# Nanobody variants against phosphonoacetate hydrolase

The target was phosphonoacetate hydrolase, represented by a short chain that may be one domain of the protein. Its site was a lysine-rich surface of loops and strands, and the binder was a 123-residue nanobody. All structures and effects on binding described here were computed, and none was measured.

Target sequence: MDTKDSNGNILEDGDNVHVTKDLKIKGMSKTLKRGNVIKNIRLTTNPQEVECRVGKAQIVLKTRFLKKS

Starting nanobody: EVQLVESGGGLVQPGGSLRLSCAASGFTVSTYYVGWFRQAPGQEREFVALINRGTGTTDYSDSARGRFTISRDNAKNTVYLQMNSLKPEDTGVYFCAADRNSVAVNAHYFDYWGQGTQVTVSS

Backbone model:
Amino acid sequence: MDTKDSNGNILEDGDNVHVTKDLKIKGMSKTLKRGNVIKNIRLTTNPQEVECRVGKAQIVLKTRFLKKS
Amino acid sequence: EVQLVESGGGLVQPGGSLRLSCAASGFTVSTYYVGWFRQAPGQEREFVALINRGTGTTDYSDSARGRFTISRDNAKNTVYLQMNSLKPEDTGVYFCAADRNSVAVNAHYFDYWGQGTQVTVSS
């Protein structure tokens, strides 16, 4: 099953994405602002999510808040 | 079918207390992130409190920390918000929300919502 961004574009390991809305991540002092770029994503077994590195944390974000850069 | 039903809202004077309940059905409450949000007229829903799935560790907004306590009763499949030292600025509709994979505390990140319960803090 293909993993797709919020616009239906196919995502692959190593792609760069940007967030489409502000996200206040649990346990972090900073908000991930709309337009922030996240590099080098990793797919998971769930096509509605990708694994992302934000600062020093590895987190899983829902693809409906991401757009392929 | 996932359902969340809030209760326990009402009119209370400043300094008073209320306990809100969020009865869940269609899922086991301990397997989801469950949070409370509130909305004043003309405002966006703002995060109040969260209880994590599994461990039951909690997180609070700055305005809630020290005054509000979120808790979970797995036997009753219910999440509570104990609100103490209430202020007029706490007035609003309080919503229970649940999400299977909530890494963020923004309202738009949560998939399941109750209908809300009104809390009014007024002299």

Residues were numbered sequentially along each chain, without an antibody scheme. In the starting model, the binder's CDR3 ran along the target's K21–K26 loop and reached target E49, K62, R64 and F65, while CDR2 met target K26. Each candidate was built from and compared with the parent sequence, the best design up to that point. All changes were in the binder.

## CDR3 along the target's K21–K26 loop

S102A+A104V was predicted to strengthen binding. Binder A104 had only grazed target residues L23 to K26, whereas V104 packed against L23, a natural partner for a branched hydrocarbon. Position 102 made marginal contact with target K26 before and after. The added packing was the likelier explanation, although the changes were not separated. Both entered the parent sequence.

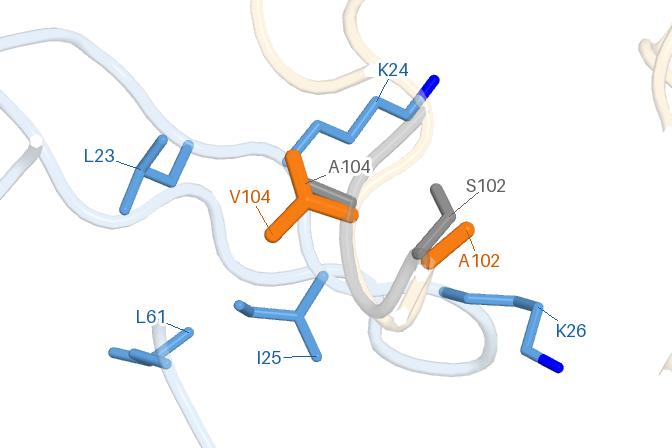
A104V and S102A beside target L23, K24, I25 and K26, with old side chains gray, new ones orange and target residues blue. Only one of the repeated predictions is pictured each time, with dashes for its possible hydrogen bonds; the text goes by what most predictions agree on, which may be fewer bonds.

N106D+H108E ranked far lower. In the parent sequence, binder N106 lay against target L23 and K24 and hydrogen-bonded to the K24 backbone. Binder H108 rested on target K21 and F65 and bonded to the D22 backbone. The candidate could not be placed reliably, which suggested that negative charge near lysines was no substitute for these contacts.

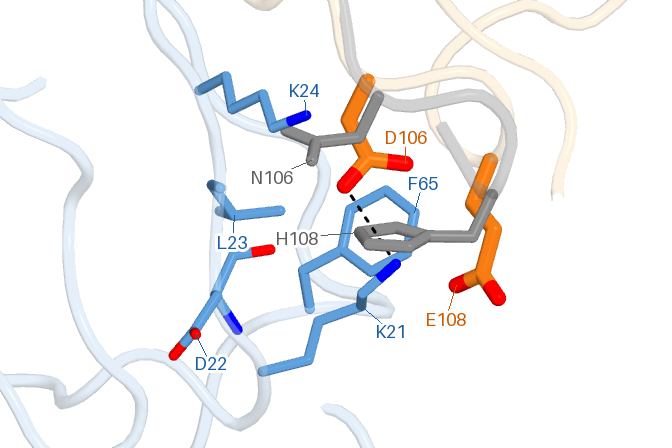
N106D and H108E with target K21, D22, L23, K24 and F65.

N101G+H108E was less likely to bind, by the model. Binder E108 stayed against target K21 and F65, adding a salt bridge to K21 and a bond from its backbone to R64. The histidine's bond to the target D22 backbone disappeared, though binder N106 gained one there. G101 kept only a faint contact with target V60, where asparagine had also brushed E49 and K62. These contacts did not clearly explain the decline, but glycine may have loosened the loop.

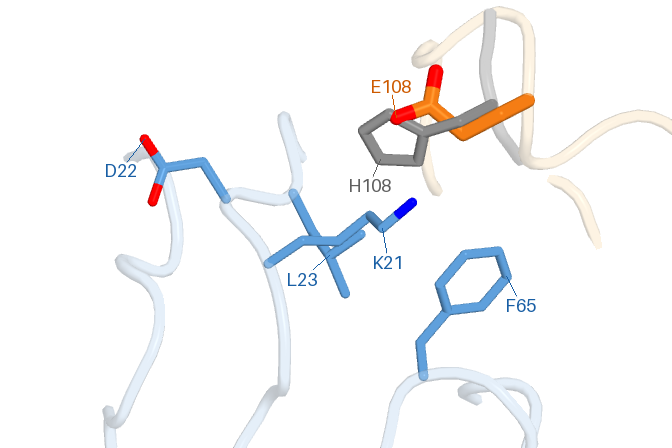
H108E near target K21, D22, L23 and F65.

N106D+F110G was predicted to weaken binding greatly, and no dependable complex emerged. Binder F110 had only skimmed target R64, but its ring may have supported the shape of CDR3. Aspartate at 106 lacked asparagine's hydrogen-bond donor, which could have cost the bond to the target K24 backbone.

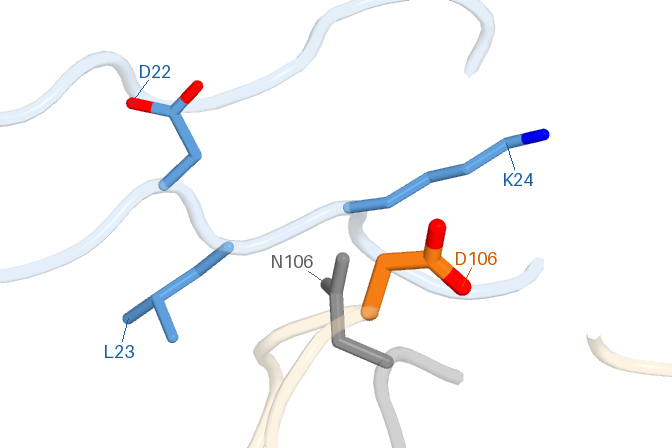
N106D laid onto the parent sequence's pose, beside target D22, L23 and K24.

With N106D+H108S, the nanobody ranked far lower, and its position on the target was uncertain. Serine was probably too small to cover target K21 and F65 as histidine had. The change at 106 again put the bond to the target K24 backbone at risk.

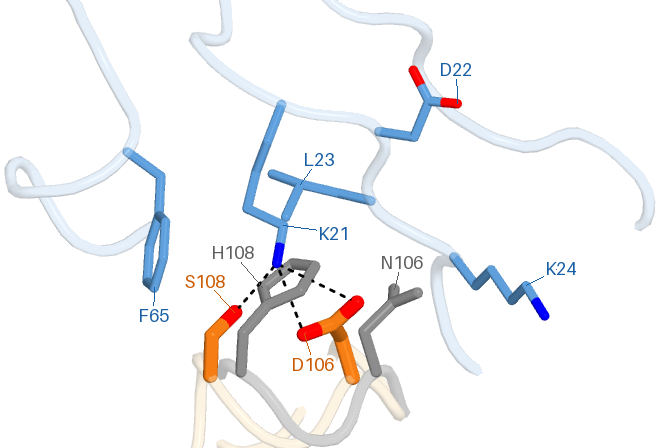
N106D and H108S among target K21, D22, L23, K24 and F65.

V103A+V105L was more likely to bind, by the model. Binder 103 and 105 kept their main-chain hydrogen bonds to the backbones of target K26 and K24, respectively, a pairing that different side chains can support. L105 packed against target K26, where valine had covered K24 as well. Elsewhere, binder N101 settled against target K62 and binder Y109 lost its packing with target L23. The contacts offered no clear cause for the gain. Both changes were carried forward.

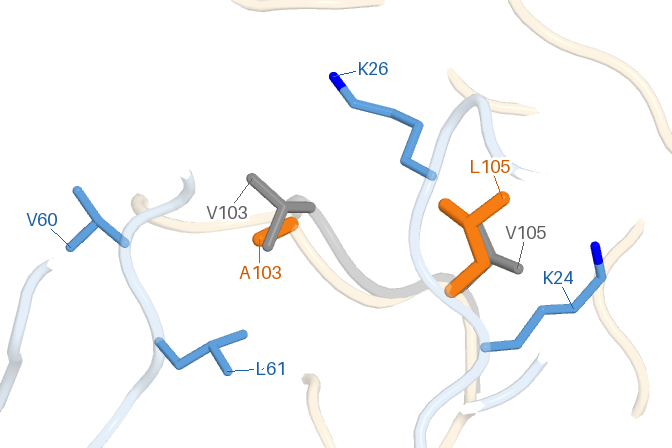
V103A and V105L with target K24, K26, V60 and L61.

## Around target K62, R64 and K26

D59W+D111W ranked lower than the new parent sequence. In CDR2, W59 leaned on target G27, where aspartate had scarcely reached K26. Binder W111 lay against target R64, but the aspartate's salt bridges to K62 and R64 were gone, as was the bond from binder N52 to target K26. Aromatic packing apparently did not repay the lost polar contacts.

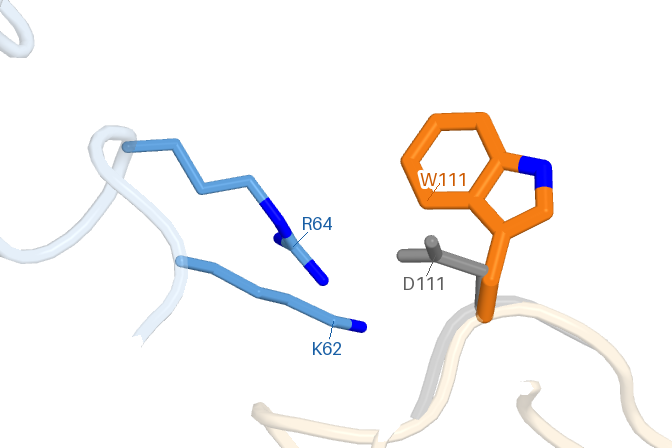
D111W beside target K62 and R64.

L105V+Y109F made binding much less likely in the model, which found no convincing placement. Binder Y109 had packed against target K62 and F65, bonded through its backbone to K62 and R64, and used its hydroxyl to reach the K62 backbone. Because valine had served at 105 earlier, suspicion fell on the missing hydroxyl, although neither change was tested alone.

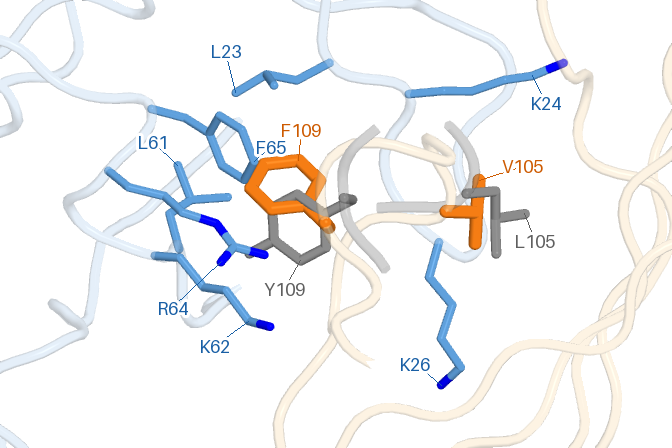
L105V and Y109F with target K24, K26, K62, R64 and F65.

For D99Y+A103Y, the prediction was much weaker binding. The first change removed the carboxylate that paired with target K62, and the second put a large ring where the binder's backbone met that of target K26. Lost charge pairing and crowding were both plausible, but there was no reliable structure to distinguish them.

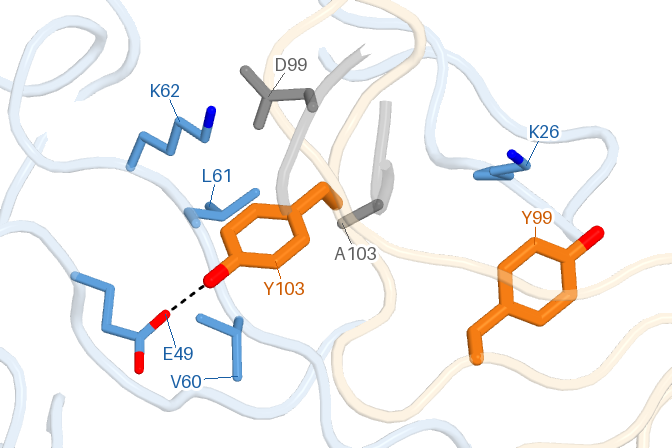
D99Y and A103Y near target K26, E49, V60, L61 and K62.

## The middle of CDR3 and target L23

V104L+L105F ranked far lower, with no settled binding mode. Binder V104 had rested on target L23, and L105 on target K26. Both replacements were hydrophobic but larger, so they may have pushed apart the paired backbones of binder and target.

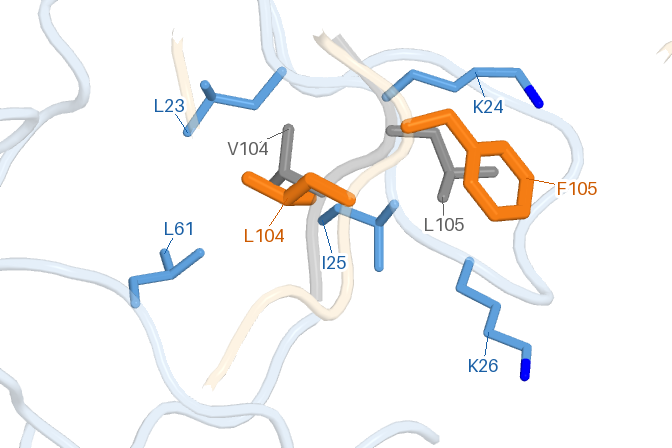
V104L and L105F with target L23, K24, I25, K26 and L61.

D99Q+N106D was predicted to weaken binding sharply, and the complex was left unresolved. Neutral glutamine could not reproduce the salt bridge from binder D99 to target K62, and an acid at 106 apparently offered no compensation. Every candidate containing N106D had fallen far, which implicated the amide's bond to the target K24 backbone without isolating it.

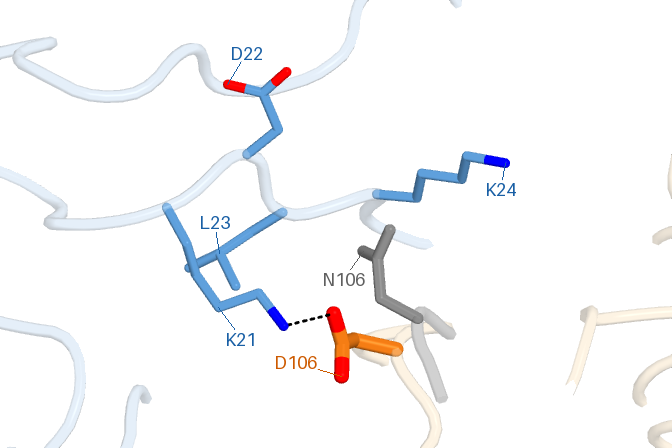
N106D next to target K21, D22, L23 and K24.

By the model, A102Y+V104Y was far less likely to bind. Binder A102 had sat at the fringe of target K26, and V104 against target L23. The tyrosines may have been too bulky for this stretch, although the structure was too uncertain to show a clash.

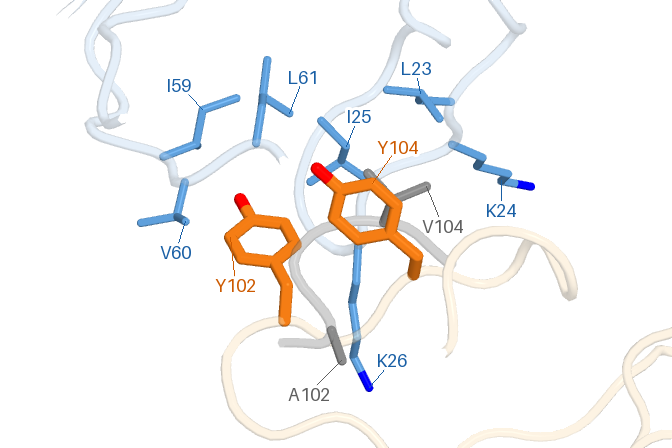
A102Y and V104Y with target L23, I25, K26, I59 and L61.

V104N+Y109F ranked far below the parent sequence and gave no trustworthy pose. It set a polar amide where valine had met target L23 and removed the hydroxyl that bonded to the target K62 backbone. Either loss could have contributed.

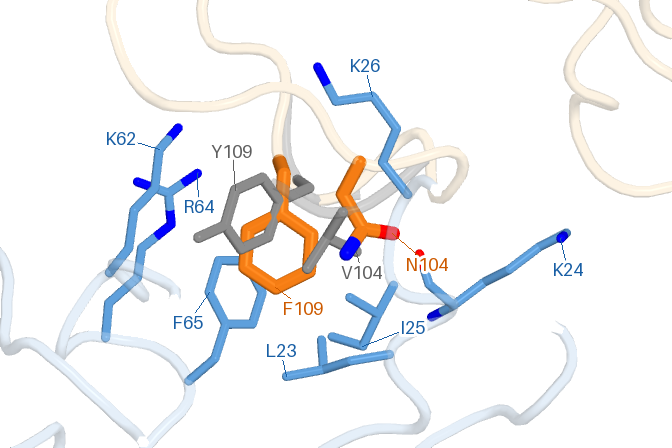
V104N and Y109F laid onto the parent sequence's pose, with target L23, I25, K62, R64 and F65.

Much weaker binding was also predicted for N101L+V104W. In this parent sequence, binder N101 hydrogen-bonded to target E49 and the V60 backbone while resting on K62. A leucine side chain could make neither bond, and tryptophan may have overfilled the space beside target L23. The new contacts could not be determined.

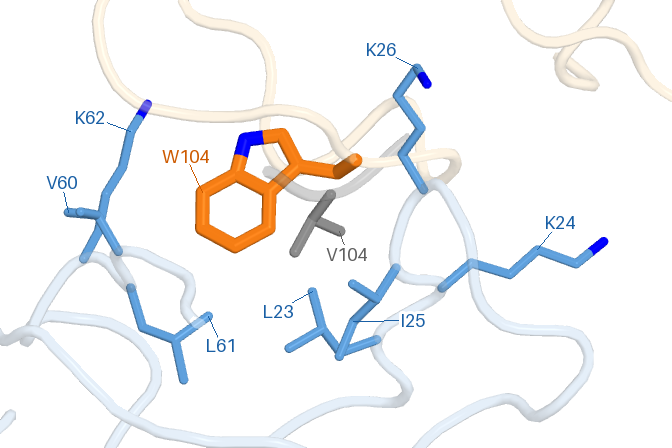
V104W among target L23, I25, K26, V60, L61 and K62.

## The patch spanning target F65, L23 and K26

V104T+H108E ranked far lower and could not be positioned with confidence. Threonine matched valine in size but brought a hydroxyl toward target L23, while glutamate replaced the ring lying on target K21 and F65. H108E had kept a defined pose when paired with N101G, in an earlier background, so polarity at 104 may have added to the damage.

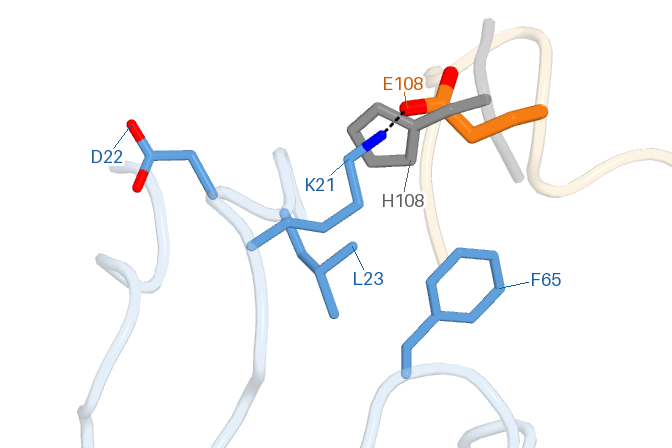
H108E with target K21, D22, L23 and F65.

N52S+Y109W was predicted to strengthen binding. Binder W109 gave up the tyrosine's bond to the target K62 backbone but kept its own backbone bonds to K62 and R64. Its larger ring covered target L23 and L61 as well as K62 and F65. Binder S52 lost the asparagine's bond to target K26 and made no lasting contact. The broader packing therefore seemed the likelier source of the gain, perhaps offsetting the missing hydroxyl as phenylalanine could not. Both changes joined the parent sequence.

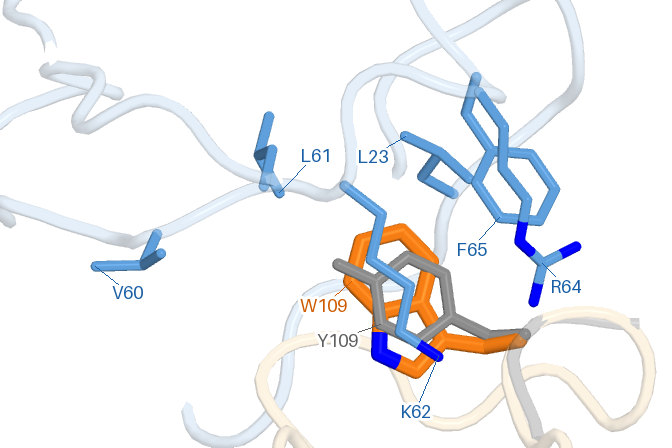
Y109W with target L23, L61, K62, R64 and F65.

Y33D+V104A left predicted binding about the same. In CDR1, D33 formed a salt bridge with target K26, where tyrosine had made no stable contact, and A104 still packed against target L23. However, binder R53 now lay near the like-charged K26, binder L50 lost its packing on that lysine, and binder N101 lost its bonds to target E49 and V60. Gains and losses may have cancelled, and neither change was kept.

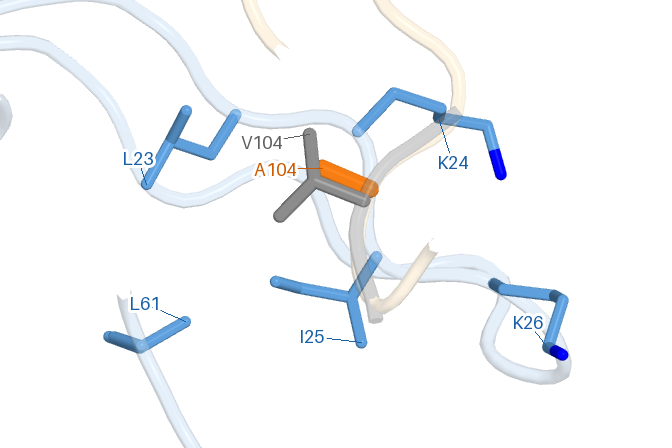
V104A beside target L23, K24, I25, K26 and L61.

## The whole interface

The best design overall carried N52S+S102A+V103A+A104V+V105L+Y109W. It ranked far higher than the starting nanobody, and its interface was predicted with confidence.

Final nanobody: EVQLVESGGGLVQPGGSLRLSCAASGFTVSTYYVGWFRQAPGQEREFVALISRGTGTTDYSDSARGRFTISRDNAKNTVYLQMNSLKPEDTGVYFCAADRNAAVLNAHWFDYWGQGTQVTVSS

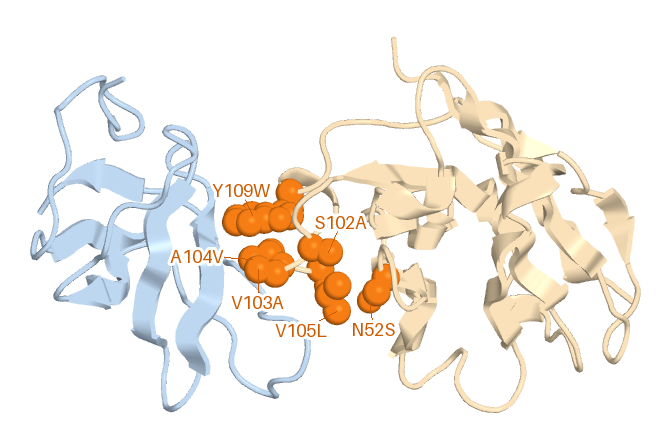
The final complex, with the target pale blue, the binder pale orange and side chains that differ from the start as orange spheres.

The predictions favored an interface carried by CDR3, with binder L50 assisting at target K26. Binder 103 and 105 paired their backbones with target K26 and K24, and did best together as alanine and leucine. Between them, position 104 suited a small nonpolar side chain, valine or alanine, against target L23. Tryptophan at 109 spanned target L23, L61, K62 and F65, beside histidine at 108 on K21 and F65. The favored polar groups were asparagines at 101 and 106 for hydrogen bonding, aspartate at 99 facing target K62, and aspartate at 111 facing K62 and R64.

Because changes came in pairs, the cautions remained inferences. The predictions disfavored bulky or polar residues at 104, aromatic rings across 102–105, phenylalanine at 109, and loss of either salt-bridging aspartate. They also disfavored acids at 106 and 108, where, despite the surrounding lysines, the preferred side chains were those able to donate a hydrogen bond to the target's backbone.